# Substitutions in a minibinder for L-dopachrome isomerase

The target is L-dopachrome isomerase from Aphidomorpha.

Target sequence: MPILQIDSNLSKSNVPKDFRVKTCELMADIFKSPINFCVVHMNMEQDMYWYGLVSPCILGTLKIIDSSGIISPKQNIGHAEILVKHISDNLKIPNNNISISFVEQDAENVTIFNTTVSNFLQNKNSILQ

Starting binder: SDEETFEQAHKEFRKIDRQLKAGKISMEEFLKLLVKIIRKYMKMDPAVSKRAVSDLKFHWLLYKIMGRQQGVSEEFFKKLEN

Folding the sequences together gives this model.
Amino acid sequence: MPILQIDSNLSKSNVPKDFRVKTCELMADIFKSPINFCVVHMNMEQDMYWYGLVSPCILGTLKIIDSSGIISPKQNIGHAEILVKHISDNLKIPNNNISISFVEQDAENVTIFNTTVSNFLQNKNSILQ
Amino acid sequence: SDEETFEQAHKEFRKIDRQLKAGKISMEEFLKLLVKIIRKYMKMDPAVSKRAVSDLKFHWLLYKIMGRQQGVSEEFFKKLEN
């Protein structure tokens, strides 16, 4: 369940109408996730200051449960290249003004429906025999 | 290789996932297709399919709950899983 929060001082009017959908599609492909569990949270027009920058900036937080081993230092280099380019191209913000934190979540500490992801997954190996 | 098999399984999953989101197939038809994909990879040599099968079974559990919330009956799941 990849969740990307985008915090920016950019105006809401500068976000393309299809950006949220395109971002969910990209996250589904990068992180091998069902698109219905991809979340994009846009938090625009925020009071943000990045020292020395005079133009709009982005602080991103990607929260993900890595059940399939696709988050690692080496793979994150590739993920960063794809995500930063996508954001830069669509929101017209230079790469230098974009910073994304990758936050791996423990399945025990994330809810799904009315339970934890860890508890939900306990029966995975007993299905479809 | 294990990596290639995992990527192929993901592509097959994404194809039916996009069809479901576009409204081109129902949740019941999606669930039938997903089971077929899982069983296909379960019949392969585990040395190359283990990661793909594990990931697909994770998706099965998630979509099974979503299907119940959309009114898919337990009878349907029992018939499909057997």

All structures and outcomes here are computed, so each verdict rests on a prediction rather than an assay.

## 1. R39A and L61I

Binder R39, in helix 2, only grazes target L128, while L61, in helix 3, nestles among target F120, L121, K124 and I127. Are R39A and L61I together harmful or helpful to the complex?

Harmful, by prediction, so the starting binder remains the working design. The variant cannot be placed reliably on the target. Isoleucine branches nearer the backbone and may fit less well than leucine, but either substitution could be responsible.

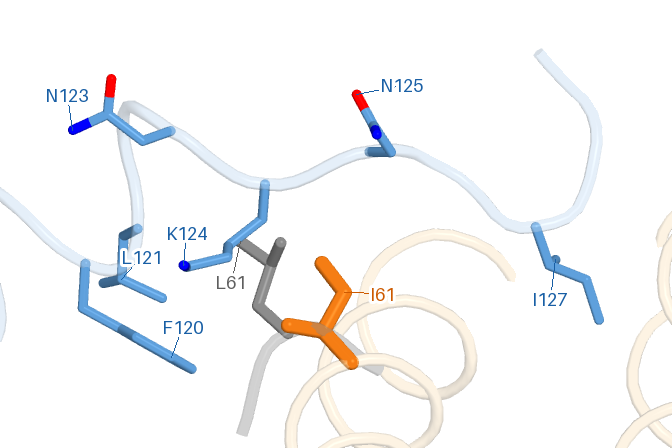
L61I beside target F120, L121, K124 and I127, with the old side chain gray, the new one orange and target residues blue. Each close-up shows one of several predicted models, with close polar atoms joined by dashes; a bond that most other predictions lack is treated as absent in the text.

## 2. I38L

Binder I38, in helix 2, rests against target L128. Is I38L a gain or a loss for binding?

Seemingly a loss, as modelled. No dependable pose emerges, so contacts cannot explain it. Since both side chains are similarly hydrophobic, shape probably matters here, either against the target or within the binder's own fold.

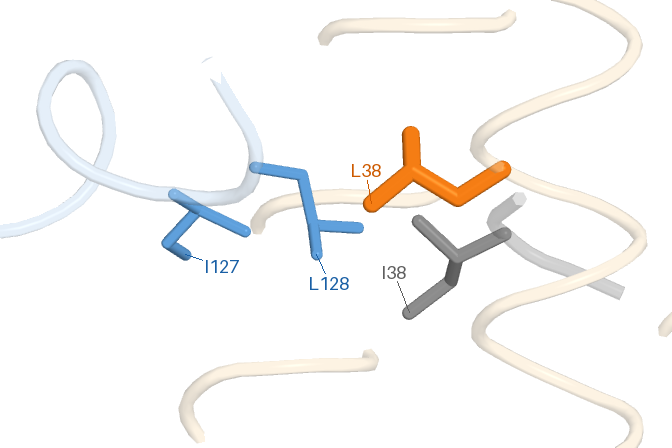
I38L near target I127 and L128.

## 3. I38V and E81Q

Binder I38 shares target L128 with E81 of helix 4. Does I38V with E81Q damage the interface?

Yes, predicted binding suffers, and the binder's placement is again uncertain. Valine shortens one side chain and glutamine removes the other's charge. The result fits a preference for isoleucine at 38, though E81Q may contribute.

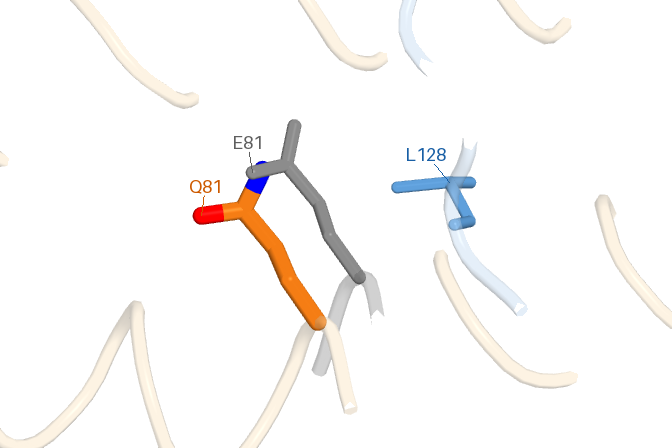
E81Q beside target L128.

## 4. D55K and I65E

In binder helix 3, D55 brushes target K32 and S68, while I65 lies against target F113 and F120. Do D55K and I65E give better affinity than the working design has?

Yes, far better predicted affinity, and both are carried forward. K55 leans on target K32 and S68, hydrogen bonding to S68 and to the backbone of K32. E65 keeps both aromatic neighbours. Elsewhere, binder R14 gains a salt bridge to target E25, while binder S54 loses its hydrogen bonds to target K124. Lysine's reach and ability to donate hydrogen bonds plausibly suit these loops, but the credit belongs to the pair.

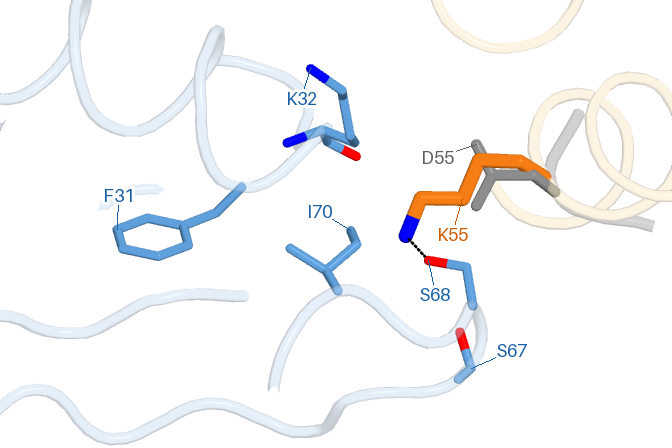
D55K among target F31, K32, S67, S68 and I70.

## 5. M66L

Binder M66, in helix 3, now touches target F37 and F113. Would M66L count as an affinity-maturing substitution?

No, computed affinity stays flat, and methionine stays. Leucine meets the same rings, which suggests that another hydrophobic side chain can do this job.

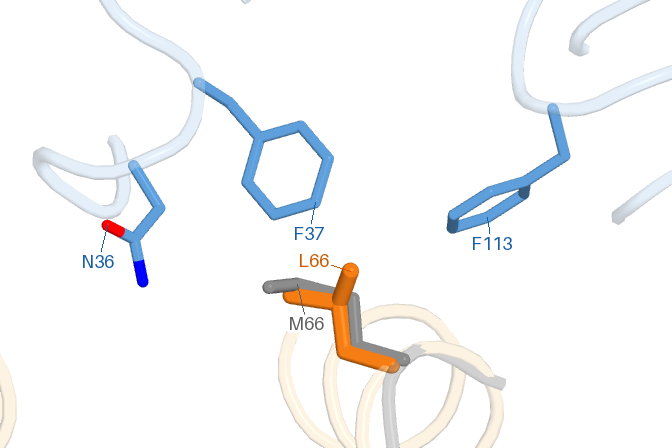
M66L near target N36, F37 and F113.

## 6. F58E

The ring of binder F58, in helix 3, sits against target L121. Is F58E harmful or helpful to the complex?

Helpful, the prediction says, and E58 joins the working design. Glutamate still touches L121, and adds a hydrogen bond to target S67 and a salt bridge to target K124. Binder S54 regains a hydrogen bond to K124, and binder K55 shifts its hydrogen bonding to S67. The likely lesson is that this site is partly polar, offering partners that a phenyl ring leaves unused.

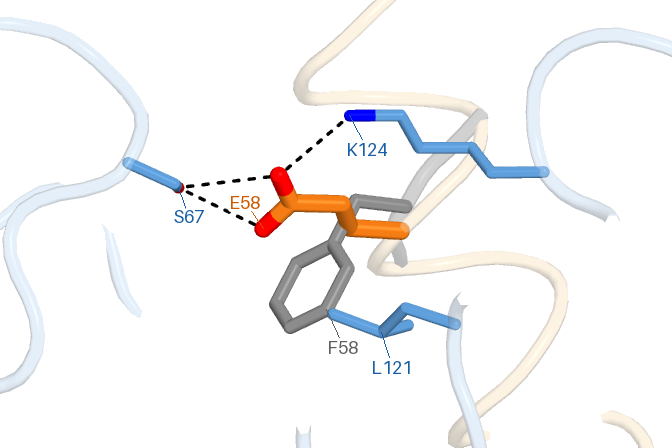
F58E among target S67, L121 and K124.

## 7. R51S

Binder R51, in helix 3, hydrogen bonds to the backbone of target S68. Can you tell whether R51S damages the interface?

It does: binding is expected to suffer, so arginine stays. Serine makes no lasting contact, presumably because it is too short to reach the loop. New contacts made by binder R14 apparently do not make up the difference.

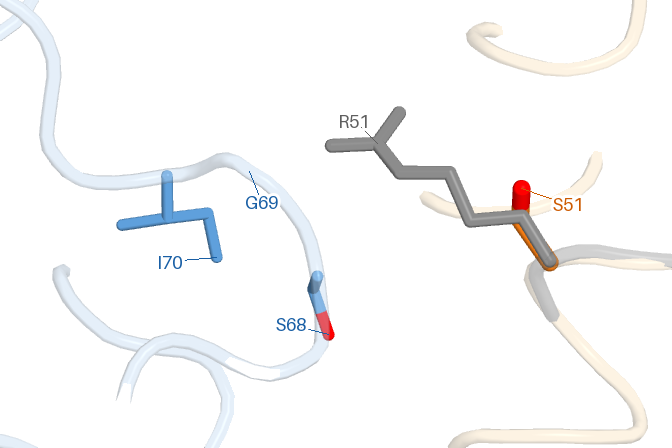
R51S beside target S68, G69 and I70.

## 8. K55M

Binder K55 lies along target K32 and hydrogen bonds to target S67. Is K55M a gain or a loss, in your view?

Seemingly neither; the prediction is a wash, and lysine is kept. Methionine only skims target K32 and S68, while binder R51 picks up a bond to the backbone of target G69. With E58 present, a positive charge at 55 appears dispensable. The gain in step 4 may therefore owe something to removing aspartate, or to I65E.

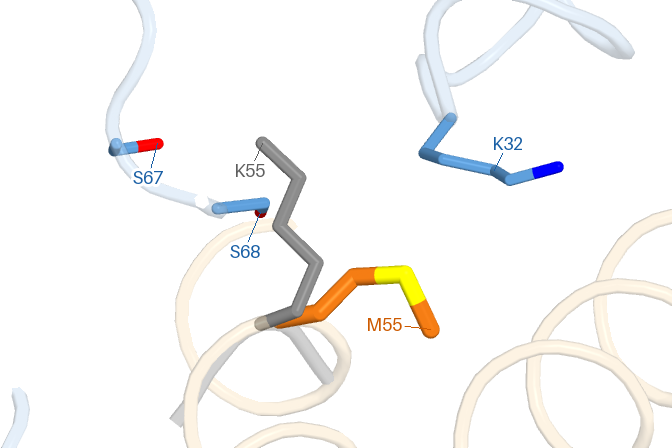
K55M near target K32, S67 and S68.

## 9. M42K

Binder M42, in helix 2, is another neighbour of target L128. Does M42K improve on the working design's affinity?

No, predicted affinity is about equal, and M42 remains. Lysine hydrogen bonds to the backbone of L128, and binder L62 loses touch with target P34. The new polar contact may roughly repay the lost packing.

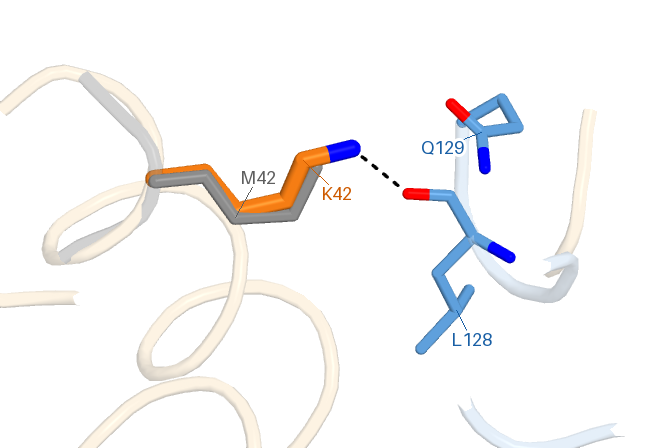
M42K beside target L128 and Q129.

## 10. F13Y and R18N

In binder helix 1, F13 covers target P34, and R18 now forms a salt bridge with target D29. Would F13Y with R18N mature affinity?

No, the pair erodes predicted affinity and is set aside. Tyrosine keeps P34 and adds a hydrogen bond to the backbone of target I35, but asparagine finds no steady partner. Binder R14 also loses target E25 and A28. The lost charge pairing probably outweighs the new bond, although neither substitution is tested alone.

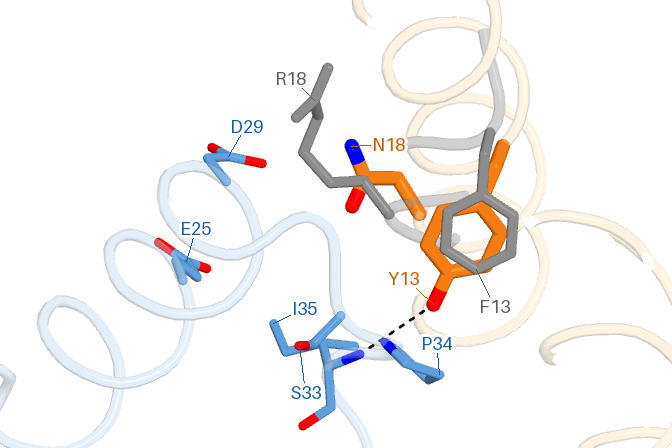
F13Y and R18N near target E25, D29, P34 and I35.

## 11. R14N and D17T

Also in helix 1, binder R14 forms salt bridges with target E25 and D29 and touches A28. Binder D17 meets target P34 and I35, hydrogen bonding to the latter's backbone. Are R14N and D17T harmful or helpful?

Harmful, by a large predicted margin. N14 scarcely reaches D29, and T17 scarcely reaches I35. Binder R18 and K21 lose their hold on those same target residues. Removing both charged side chains seems to loosen this whole stretch of helix.

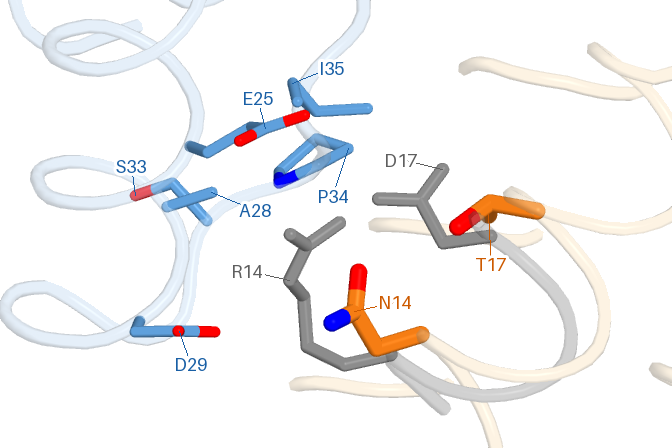
R14N and D17T facing target E25, A28, D29, P34 and I35.

## 12. E7R and R14P

Binder E7, in helix 1, pairs with target K32, as binder R14 does with target E25 and D29. Would you call E7R with R14P a gain or a loss?

A loss, as computed. Neither new residue keeps a stable contact with the target. Arginine at 7 replaces a charge that complements K32 with one that matches it, while proline gives up the salt bridges and may distort the helix. Either could account for the decline.

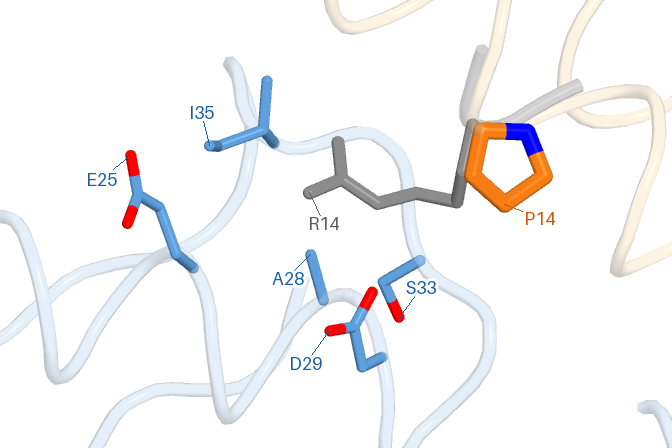
R14P near target E25, A28 and D29.

## 13. R51S and W60D

In helix 3, binder R51 bonds to the backbone of target S68, and W60 spreads over target I127 and L128. Does R51S with W60D damage the interface?

Yes, modelled binding suffers. Both positions lose their contacts, and binder V35 and M42 slip off L128. Aspartate seems a poor match for this hydrophobic patch, but R51S is already unfavorable alone, so the cost of W60D is unclear.

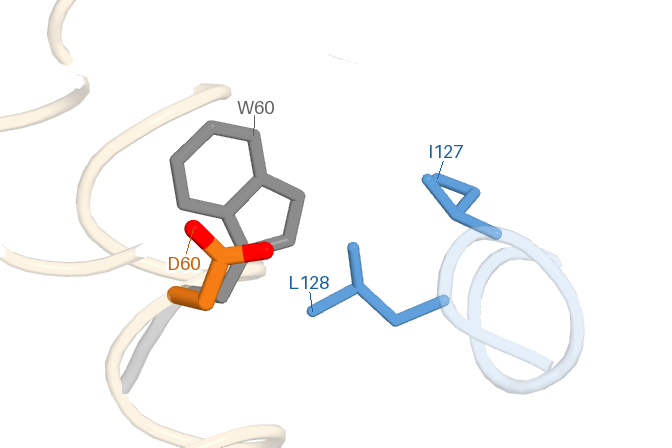
W60D beside target I127 and L128.

## 14. M66F

In the working design, binder M66 now rests on target N36 and F37. Does M66F give better affinity?

No, about equal affinity is predicted, and methionine is retained. Phenylalanine touches the same residues. Taken with M66L, this suggests that the site accepts several hydrophobic shapes without rewarding extra bulk.

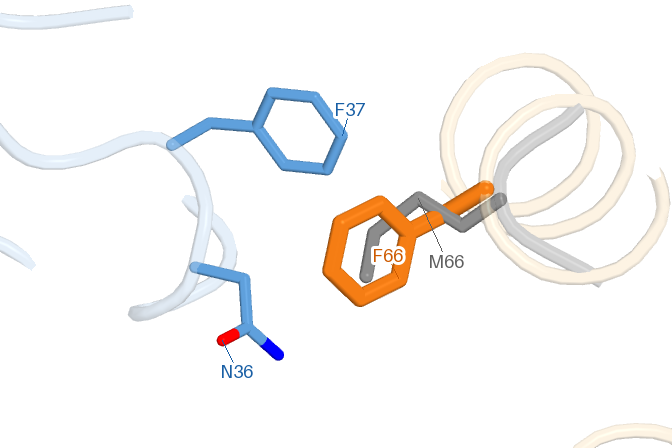
M66F beside target N36 and F37.

## 15. E58D and L61D

Binder E58 engages target S67, L121 and K124, while binder L61 fits among target F120, L121, K124 and I127. Would E58D with L61D be considered affinity-maturing?

No, computed affinity erodes, and neither is kept. D58 loses the salt bridge and hydrogen bond, and D61 retains only F120 and K124. Aspartate probably lacks the reach needed at 58 and is too polar for 61, though the effects cannot be separated.

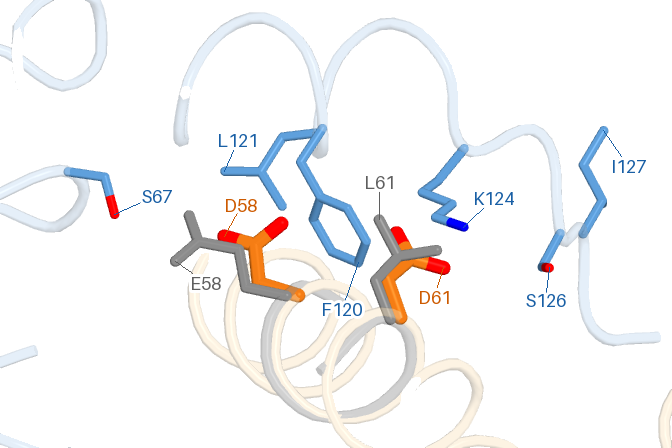
E58D and L61D near target S67, F120, L121, K124 and I127.

## 16. K21V and W60Y

Binder K21, in helix 1, leans on target I35, and binder W60 covers target I127 and L128. Are K21V and W60Y harmful or helpful to the complex?

Helpful, as modelled, and both enter the working design. Valine keeps I35, tyrosine keeps only I127, and binder H59 gains a hydrogen bond to the backbone of target K32. A compact hydrophobic residue may suit I35 better than lysine does. Yet other contacts disappear, including binder R14's salt bridge to target E25, so the contacts do not clearly explain the gain or assign it to either substitution.

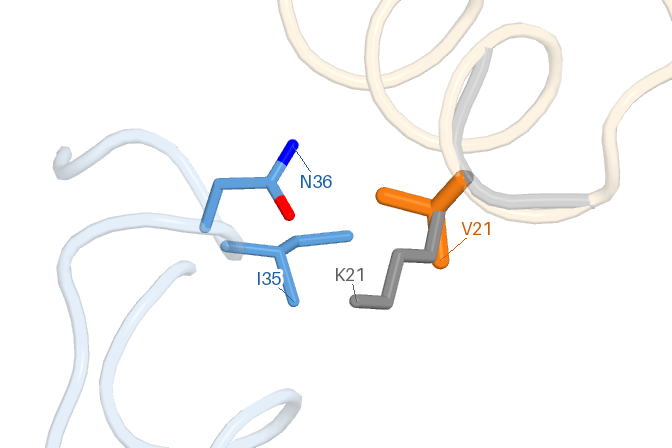
K21V beside target I35 and N36.

## 17. D17V and L61E

Binder D17 hydrogen bonds to the backbone of target I35, and binder L61 still sits among target F120, L121, K124 and I127. Is D17V with L61E a gain or a loss for binding?

Seemingly a loss, and the predicted drop is large. Valine's side chain cannot make that bond and only brushes target I35 and N36. Glutamate lets go of L121 and I127, as aspartate does in step 15, and binder R18 loses target D29. Both steepest declines involve replacing D17, which hints at its importance without isolating it.

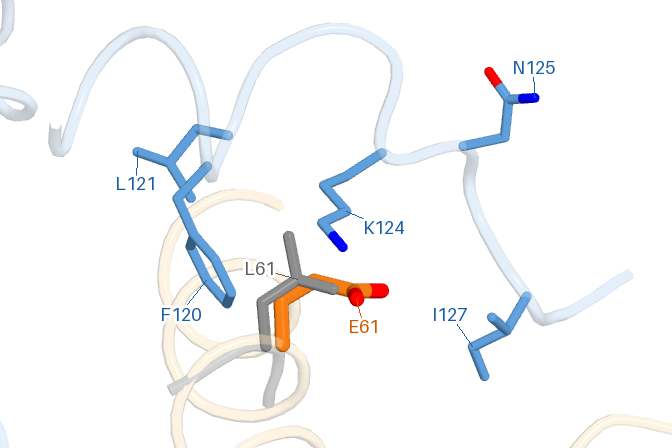
L61E among target F120, L121, K124 and I127.

## 18. F6I

Binder F6, in helix 1, lies against target K32 and S68. Does F6I damage the interface?

No, binding is predicted to hold, though F6 stays in the working design. Isoleucine keeps only K32, and binder K55 loses its bond to target S67. Binder H10 gains contact with target D29 and S33, which may offset those losses.

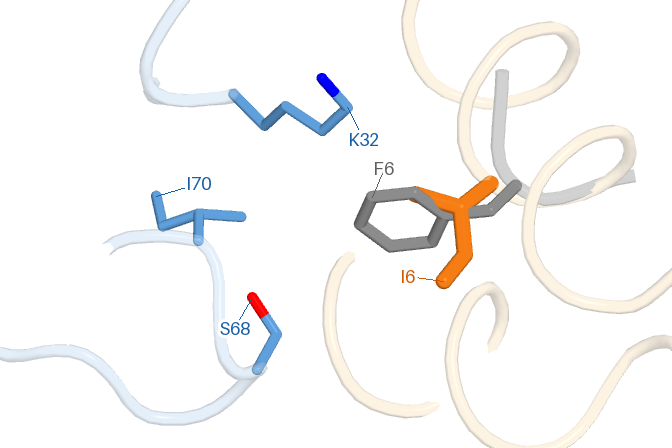
F6I near target K32, S68 and I70.

## What this target wants from a binder

The best design overall comes from step 16. It carries K21V, D55K, F58E, W60Y and I65E, has a confidently modelled interface, and is predicted to bind far better than the start.

Final binder: SDEETFEQAHKEFRKIDRQLVAGKISMEEFLKLLVKIIRKYMKMDPAVSKRAVSKLKEHYLLYKEMGRQQGVSEEFFKKLEN

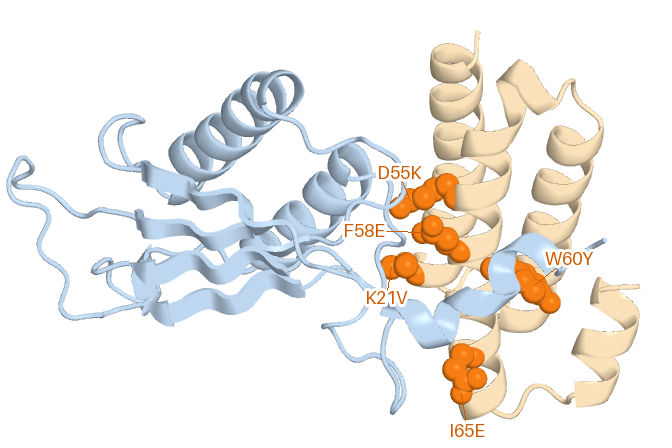
The final complex, with the target pale blue, the binder pale orange and side chains that differ from the start as orange spheres.

On binder helix 1, the predictions favor complementary charges and a backbone hydrogen bond: arginines at 14 and 18 for target D29, glutamate at 7 for target K32, and aspartate at 17 for the backbone of target I35. The evidence for each comes from paired substitutions.

On helix 3, single substitutions support long, charged side chains at two positions: arginine at 51 to reach the backbone of target S68, and glutamate at 58 to link target S67 and K124. Leucine is favored at 61, against target F120, L121 and I127, although it is never changed alone. On helix 2, isoleucine is favored at 38, against target L128. Binder K55 with E65, and V21 with Y60, are supported as pairs.

There is some latitude, since binder position 6 accepts isoleucine, 42 lysine, 55 methionine, and 66 leucine or phenylalanine. The predictions argue against shortening the side chains that reach polar partners, altering the branching at 38, placing an acid at 60 or 61, or combining charge reversal with proline in helix 1. The least favored variants give up D17 together with R14 or L61.